# Design review: a minibinder for an alphaproteobacterial DUF1330 domain-containing protein

Target, a DUF1330 domain-containing protein from Alphaproteobacteria: MTAHVIVIAKPDPGKAAGAKKYAESVQPLLKAAGVAPKLKGPIVETLAGKSSPATALVLEFPDHAAAKAFFEQEAYQDLIPLRDDSFLHMEIHILGPSA

Starting binder: SNAEAFRGKAERMLEELKNASLEEFLRKLQDFAAYVLGYFIMMGDDEAARLVEEFLKRIGKVVKVRAGEAGGEAEREIKERFEKYAREILALIN

Modelled complex:
């Protein structure tokens, strides 16, 4: 059963180099996992909520375990300090009920 | 398209900035910069993303130079510099 991951993000404009480096570093990891965005785009209107995120992304993985393994791999874990320093808002959620 | 959707919101944010008080302007400036940076990073446009960094640096210099000056002249200069640079950034949207 495929699993989806939603990413909702807002970079810190004072940390553009870090935000760029994070995005660039994640791309080869996604490519190696065979994952391409199912949906990505700018958020043009926020109807509810206190944050004002800039972009949304939906990734599709073969299953929940694959999605977890991607974010648990050492190569991704090493990017977390950069991610947390470079983004004002970052939500990463694995969607979908168990089968 | 993504570009049309992005341009539409970015133009609305620019219009709000033109009418904002100076304090609101500075806060909304950060939101505008975050929004356009997020888009350019998502689209892989490294040159445009670099220009957003320069945009913030240029505005920061004007704010530092005019800090401590009260009144409409400092505010007008900050807003004029901002509008000029923001239009340069919006011109990068294809």
């Amino acid at each position: 059963m495929t699993a989806h991951v939603i990413v909702i993000a807002k970079p810190d404009p004072g940390k553009a180099a870090g935000a760029k480096k994070y995005a660039e570093s994640v791309q080869p990891l996604l490519k190696a996992a065979g994952v391409a965005p199912k949906l990505k785009g700018p958020i043009v209107e926020t109807l509810a909520g206190k944050s004002s995120p800039a972009t949304a992304l939906v990734l599709e993985f073969p299953d929940h375990a694959a999605a977890k393994a991607f974010f648990e791999q050492e190569a991704y874990q090493d990017l977390i300090p950069l991610r947390d320093d470079s983004f004002l808002h970052m939500e990463i959620h694995i969607l979908g009920p168990s089968a | 398209s993504n570009a049309e959707a992005f341009r539409g919101k970015a133009e609305r944010m620019l219009e709000e900035l033109k009418n904002a008080s100076l304090e609101e302007f500075l806060r909304k400036l950060q939101d505008f910069a975050a929004y356009v940076l997020g888009y350019f990073i998502m689209m892989g446009d490294d040159e445009a993303a670099r220009l957003v960094e320069e945009f913030l640096k240029r505005i920061g210099k004007v704010v530092k130079v005019r800090a401590g000056e009260a009144g409409g002249e400092a505010e007008r200069e900050i807003k004029e510099r901002f509008e000029k640079y923001a239009r340069e950034i919006l011109a990068l949207i294809n």

All structures and outcomes here were predicted by computation, and none was measured.

## 1. L92Q

Binder residue L92, in helix 4, had no lasting contact with the target. The predicted outcome of L92Q was a gain in binding over the starting design. Q92 made no lasting contact either, so the contacts did not explain the gain. This variant became the reference, the best design so far and the base for further changes.

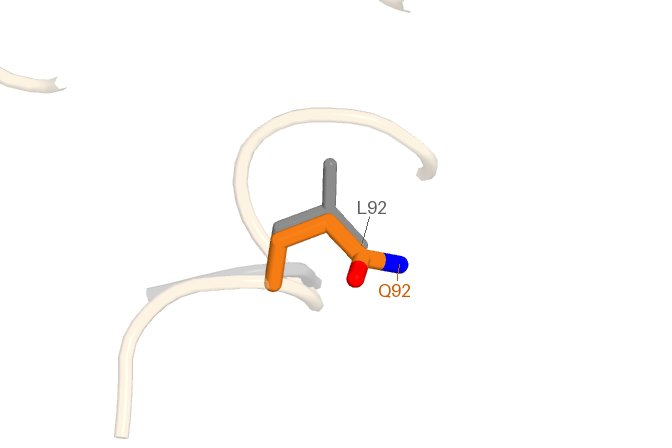
L92Q, with the old side chain gray and the new one orange; target residues, otherwise blue, are too distant to appear. In every panel, a dashed line is a polar contact in that particular model; the text counts only contacts that most of the models share.

## 2. V36L/Y39F/K57E

Binder Y39 rested against target P42, while binder V36 and K57 had no regular target partners. Together, the changes sharply decreased predicted affinity. The binder could not be placed reliably, and no single change could be blamed. None was kept.

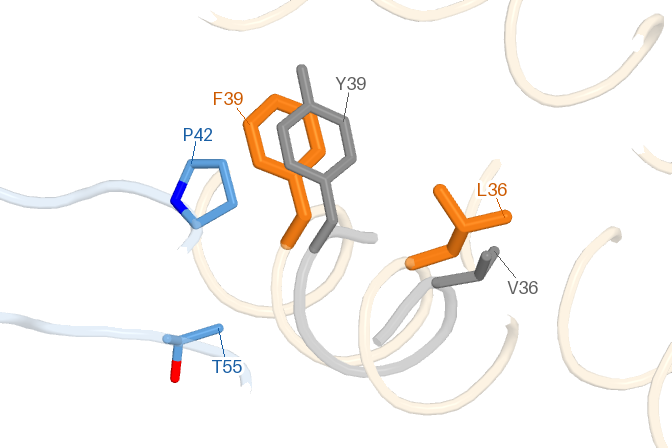
Y39F and V36L, with target P42 and T55.

## 3. A74K

A74, in binder helix 4, did not engage the target. The A74K variant's predicted affinity was lower than the reference's, and it was dropped. K74 found no partner, and binder Y35 gained a hydrogen bond to the backbone of target I43, leaving the loss unexplained.

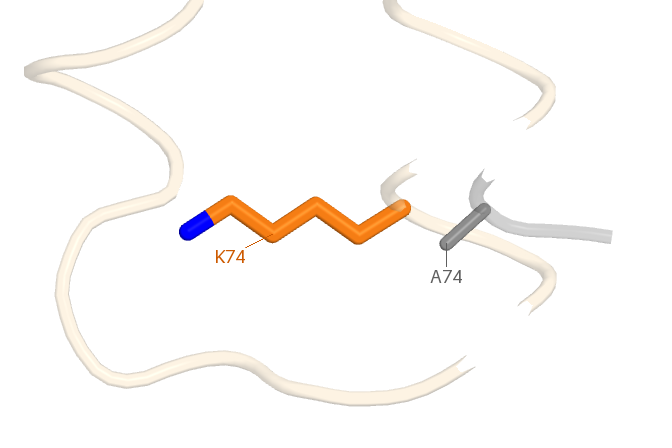
A74K, with no target residue near enough to show.

## 4. A33F/M42W/E53Q

Binder A33 touched target P13, and binder E53 touched target A16. Binder M42 lay against target K40, G41, P42 and T55, with a backbone hydrogen bond to K40. This variant was predicted to bind far more loosely than the reference and was discarded. It had no dependable pose. The bulky rings may have crowded the interface, although no change was tested alone.

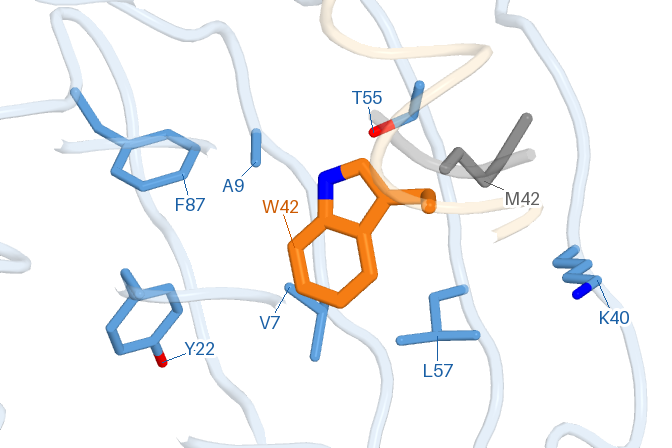
M42W, with target residues including Y22, K40, T55 and F87.

## 5. N2F

N2, in binder helix 1, sat against target P42. With N2F, modelled binding was weaker than in the reference, so N2 stayed. The phenylalanine reached target K40 and G41 as well as P42. Wider contact did not help, and the reason was unclear.

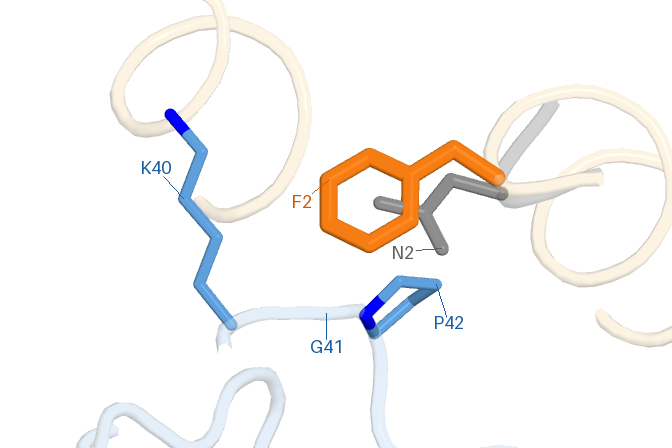
N2F, with target K40, G41 and P42.

## 6. F6Y

Binder F6 also leaned on target P42. The computed outcome of F6Y was a large loss of binding, and the change was rejected. Y6 still met P42, but binder Y39 no longer did. Binder I41 gained contact with target P11, and binder D46 formed a salt bridge with target K20. The added hydroxyl may have shifted how the binder sat around P42.

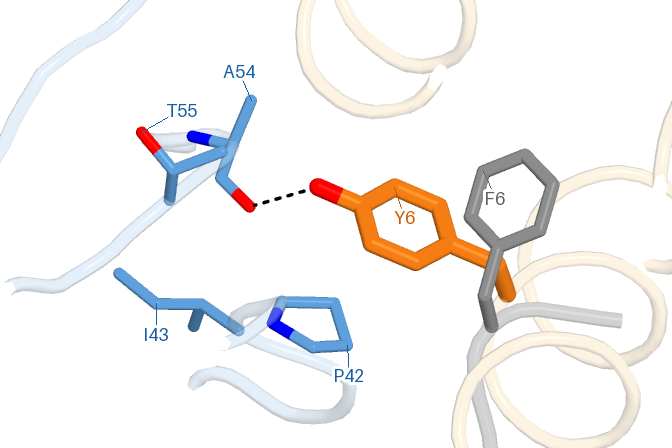
F6Y, with target P42, I43, A54 and T55.

## 7. R12V

Binder R12 hydrogen-bonded to the backbone of target V44. The R12V change did not appreciably alter predicted affinity, and the reference was retained. V12 had no persistent target contact, suggesting that the lost bond had contributed little, perhaps because water could replace it.

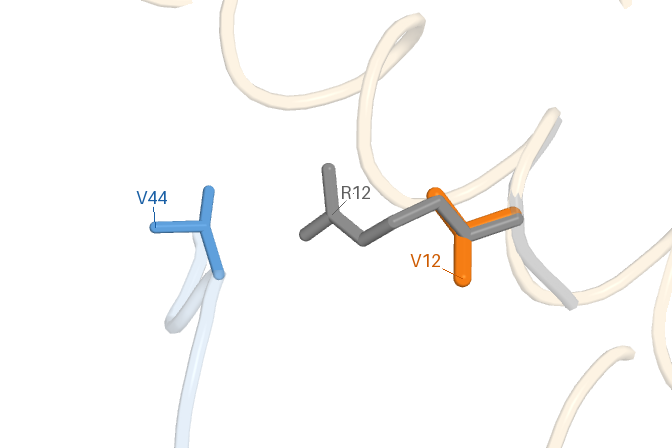
R12V, with target V44.

## 8. N2P/I41V/M42I

Binder N2 met target P42, binder I41 met target A19 and K20, and binder M42 spanned target K40, G41, P42 and T55. The variant's predicted affinity was lower than the reference's, so it was set aside. P2 and V41 only grazed the target, while I42 kept the backbone hydrogen bond but lost G41 and P42. Shorter reach probably loosened the packing, though the separate effects were unresolved.

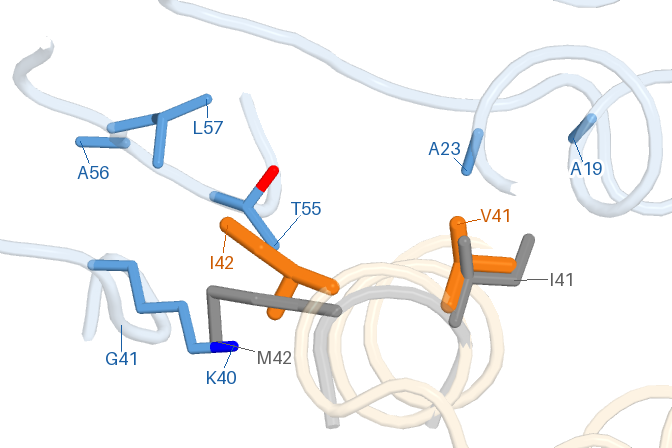
M42I and I41V, with target residues including A19, A23, K40 and T55.

## 9. G38I

G38, in binder helix 2, lightly brushed target P11, A54 and T55. G38I was predicted to bind far more loosely than the reference and was not kept. No reliable arrangement emerged. Glycine probably let the helix approach closely, leaving no room for a branched side chain.

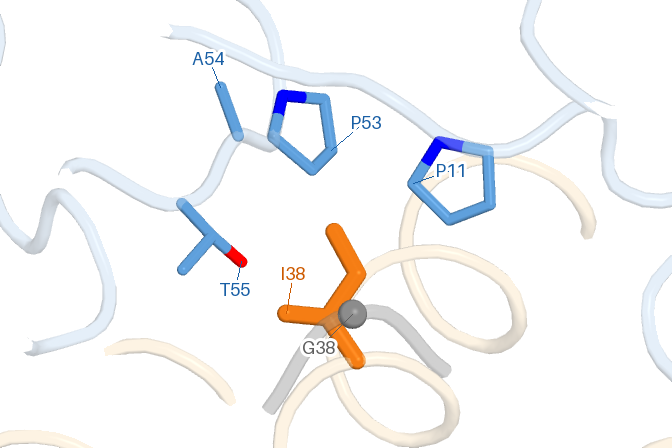
G38I, with target P11, P53, A54 and T55.

## 10. A34W

Binder A34 nestled against target K10 and P13. In the A34W variant, modelled binding was much weaker than in the reference, so alanine remained. The binder's position became uncertain, plausibly because an indole ring could not fit a space suited to a methyl group.

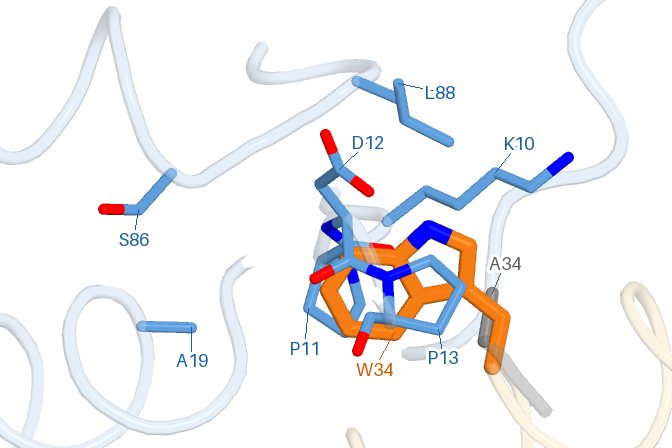
A34W laid onto the reference pose, with target residues including K10, P11, P13 and L88.

## 11. A34Q/Y35F/E53K

Binder A34 contacted target K10 and P13, binder Y35 contacted target P42 and A54, and binder E53 contacted target A16. The predicted outcome was a large loss of binding, and the reference stood. No trustworthy pose was found. Crowding at position 34 would agree with A34W, but the other changes could also have contributed.

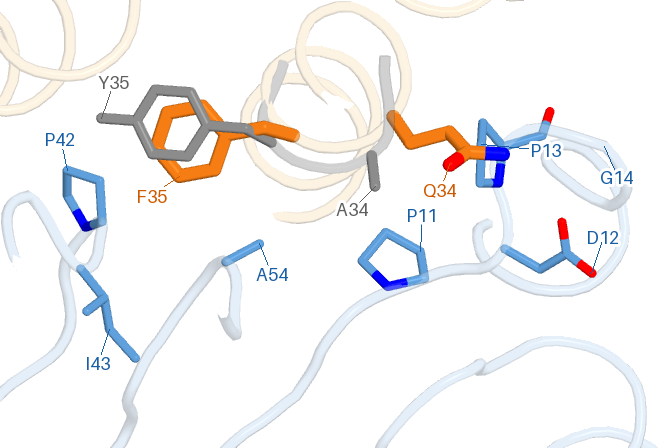
A34Q and Y35F laid onto the reference pose, with target residues including P13, P42, I43 and A54.

## 12. Y39F/E53R/I78K

Binder Y39 touched target P42, binder E53 touched target A16, and binder I78 had no regular target partner. These changes greatly increased predicted affinity, and the variant became the reference.

F39 kept the P42 contact, while R53 and K78 made no lasting target contacts. Binder Q30 now met target P13 and L88, and binder Y35 hydrogen-bonded to the backbone of target I43. Binder F6 and L56 lost target P42 and P13, respectively. The binder may have settled into a better fit, but no individual change could be credited.

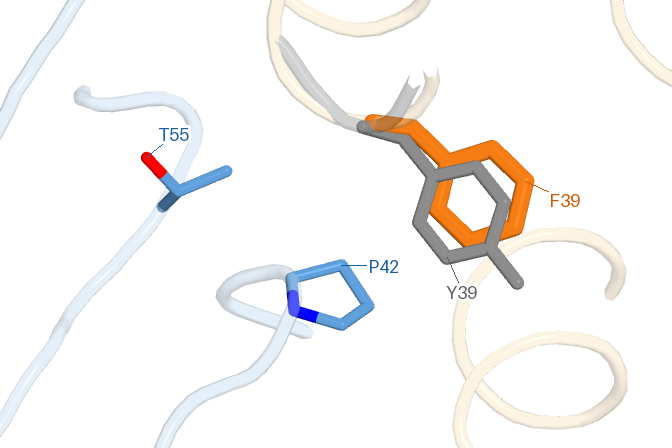
Y39F, with target P42 and T55.

## 13. Y35N/M42W/Y85V

Binder Y35 engaged target P42, A54 and the I43 backbone. Binder M42 engaged target K40, G41 and T55, and binder Y85 covered target P13 and G14. The variant's predicted affinity was far lower than the new reference's, and it was discarded. It could not be positioned with confidence. Removing aromatic packing while adding bulk at position 42 may have spoiled the fit, though M42W again came with other changes.

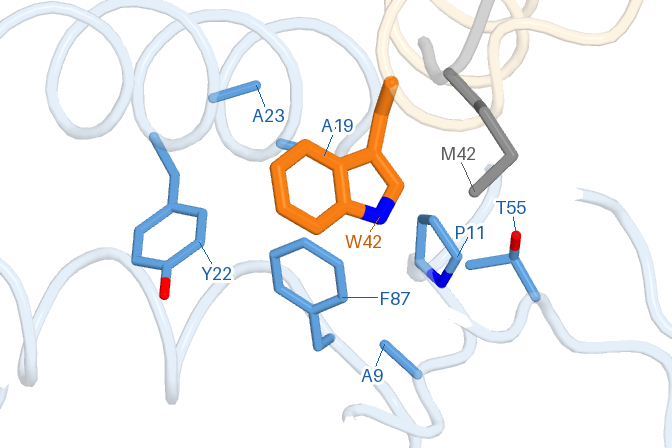
M42W, with target residues including P11, Y22, T55 and F87.

## 14. A33L/Y35D/G38S

Binder A33 bordered target P13, and binder G38 skimmed target P11 and T55. Binder Y35 held target P42, A54 and the I43 backbone. The variant was expected to bind far more loosely than the reference and was dropped. Its placement was unresolved. Likely contributors were larger side chains in tight spaces and a carboxylate where a ring had covered nonpolar surface.

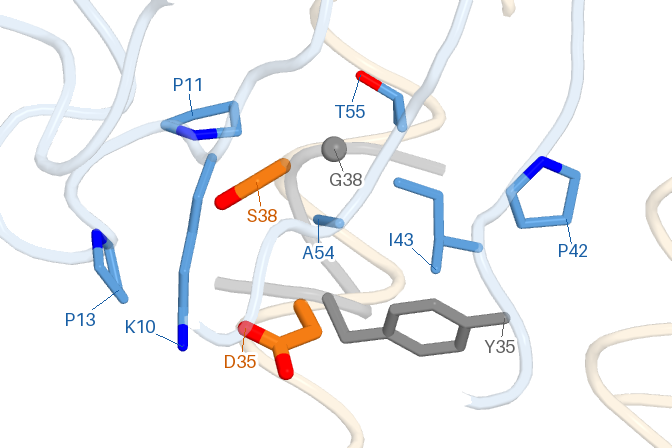
Y35D and G38S, with target residues including P11, P42, I43 and T55.

## 15. E88K

E88, in binder helix 4, lay against target G14 and hydrogen-bonded to the backbone of target A16. With E88K, computed binding was much weaker than in the reference, so E88 stayed.

K88 made no lasting contact, binder K84 lost target G14, and binder Y35 lost its bond to target I43. New contacts from binder F40, I41 and M42 to target K20, F87 and P42, respectively, did not compensate. Glutamate can accept a hydrogen bond from a backbone NH and lysine's side chain cannot, which probably cost the helix an anchor.

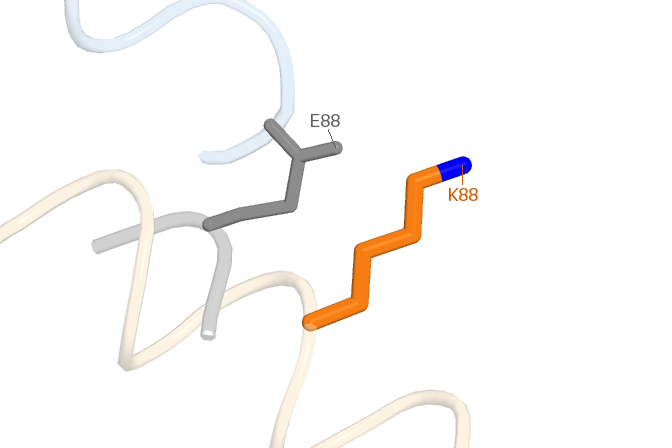
E88K, with the reference binder laid onto the new pose and no target residue close enough to draw.

## 16. Q30E/F39Y/Q92L

Binder Q30 touched target P13 and L88, and binder F39 touched target P42. Binder Q92 by now lay against target A16, A17 and K20, with a backbone hydrogen bond to K20. The predicted outcome was a large loss of binding, and the changes were rejected.

E30 only brushed P13, Y39 retained P42, and L92 disengaged. Binder A33 and Y85 lost target P13, and binder K84 lost target G14. Binder F6 regained target P42, and binder D46 formed a salt bridge with target K20. A weaker hold around the P13 loop probably outweighed these gains, but the responsible change was not isolated.

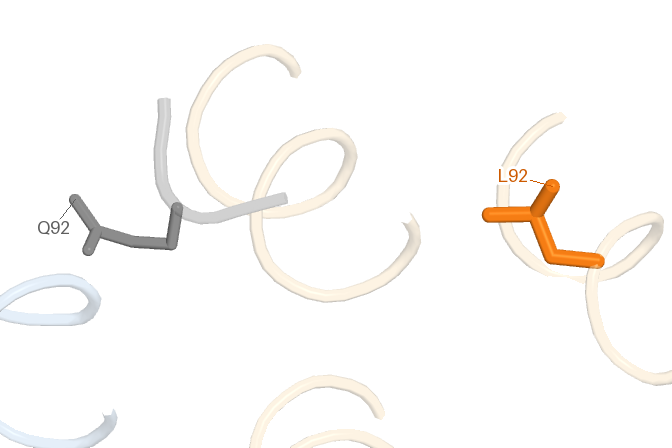
Q92L, with the reference binder laid onto the new pose and no target residue within drawing range.

## The best design and what the target favors

Variant 12, carrying Y39F/E53R/I78K/Q92 in place of the starting residues, was the best design. Its predicted binding was far stronger than the starting binder's.

Final binder: SNAEAFRGKAERMLEELKNASLEEFLRKLQDFAAYVLGFFIMMGDDEAARLVREFLKRIGKVVKVRAGEAGGEAEREKKERFEKYAREILAQIN

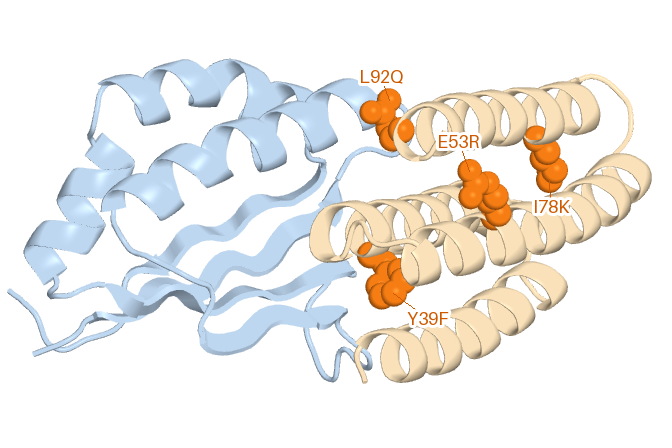
The final complex, with the target pale blue, the binder pale orange and side chains that differ from the start as orange spheres.

The predictions favored a binder whose helix 2 lay close against the target around P13 and P42. Small residues suited binder A34 and G38, where bulky single changes were very costly. Y35 supplied a ring and a hydrogen bond to the target backbone, while I41 and M42 supplied nonpolar reach. Q30 and F39 belonged to the best interface, as did a salt bridge from binder D31 to target K10, although none was tested alone.

On the flanking binder helices, the predictions favored phenylalanine over tyrosine at 6, asparagine over phenylalanine at 2, a hydrogen-bond acceptor at 88 and glutamine over leucine at 92. R12 appeared dispensable. They disfavored lysine at 74 or 88, and every combination that replaced Y35 or M42. Added contacts alone were a poor guide, since several variants gained them while losing predicted affinity.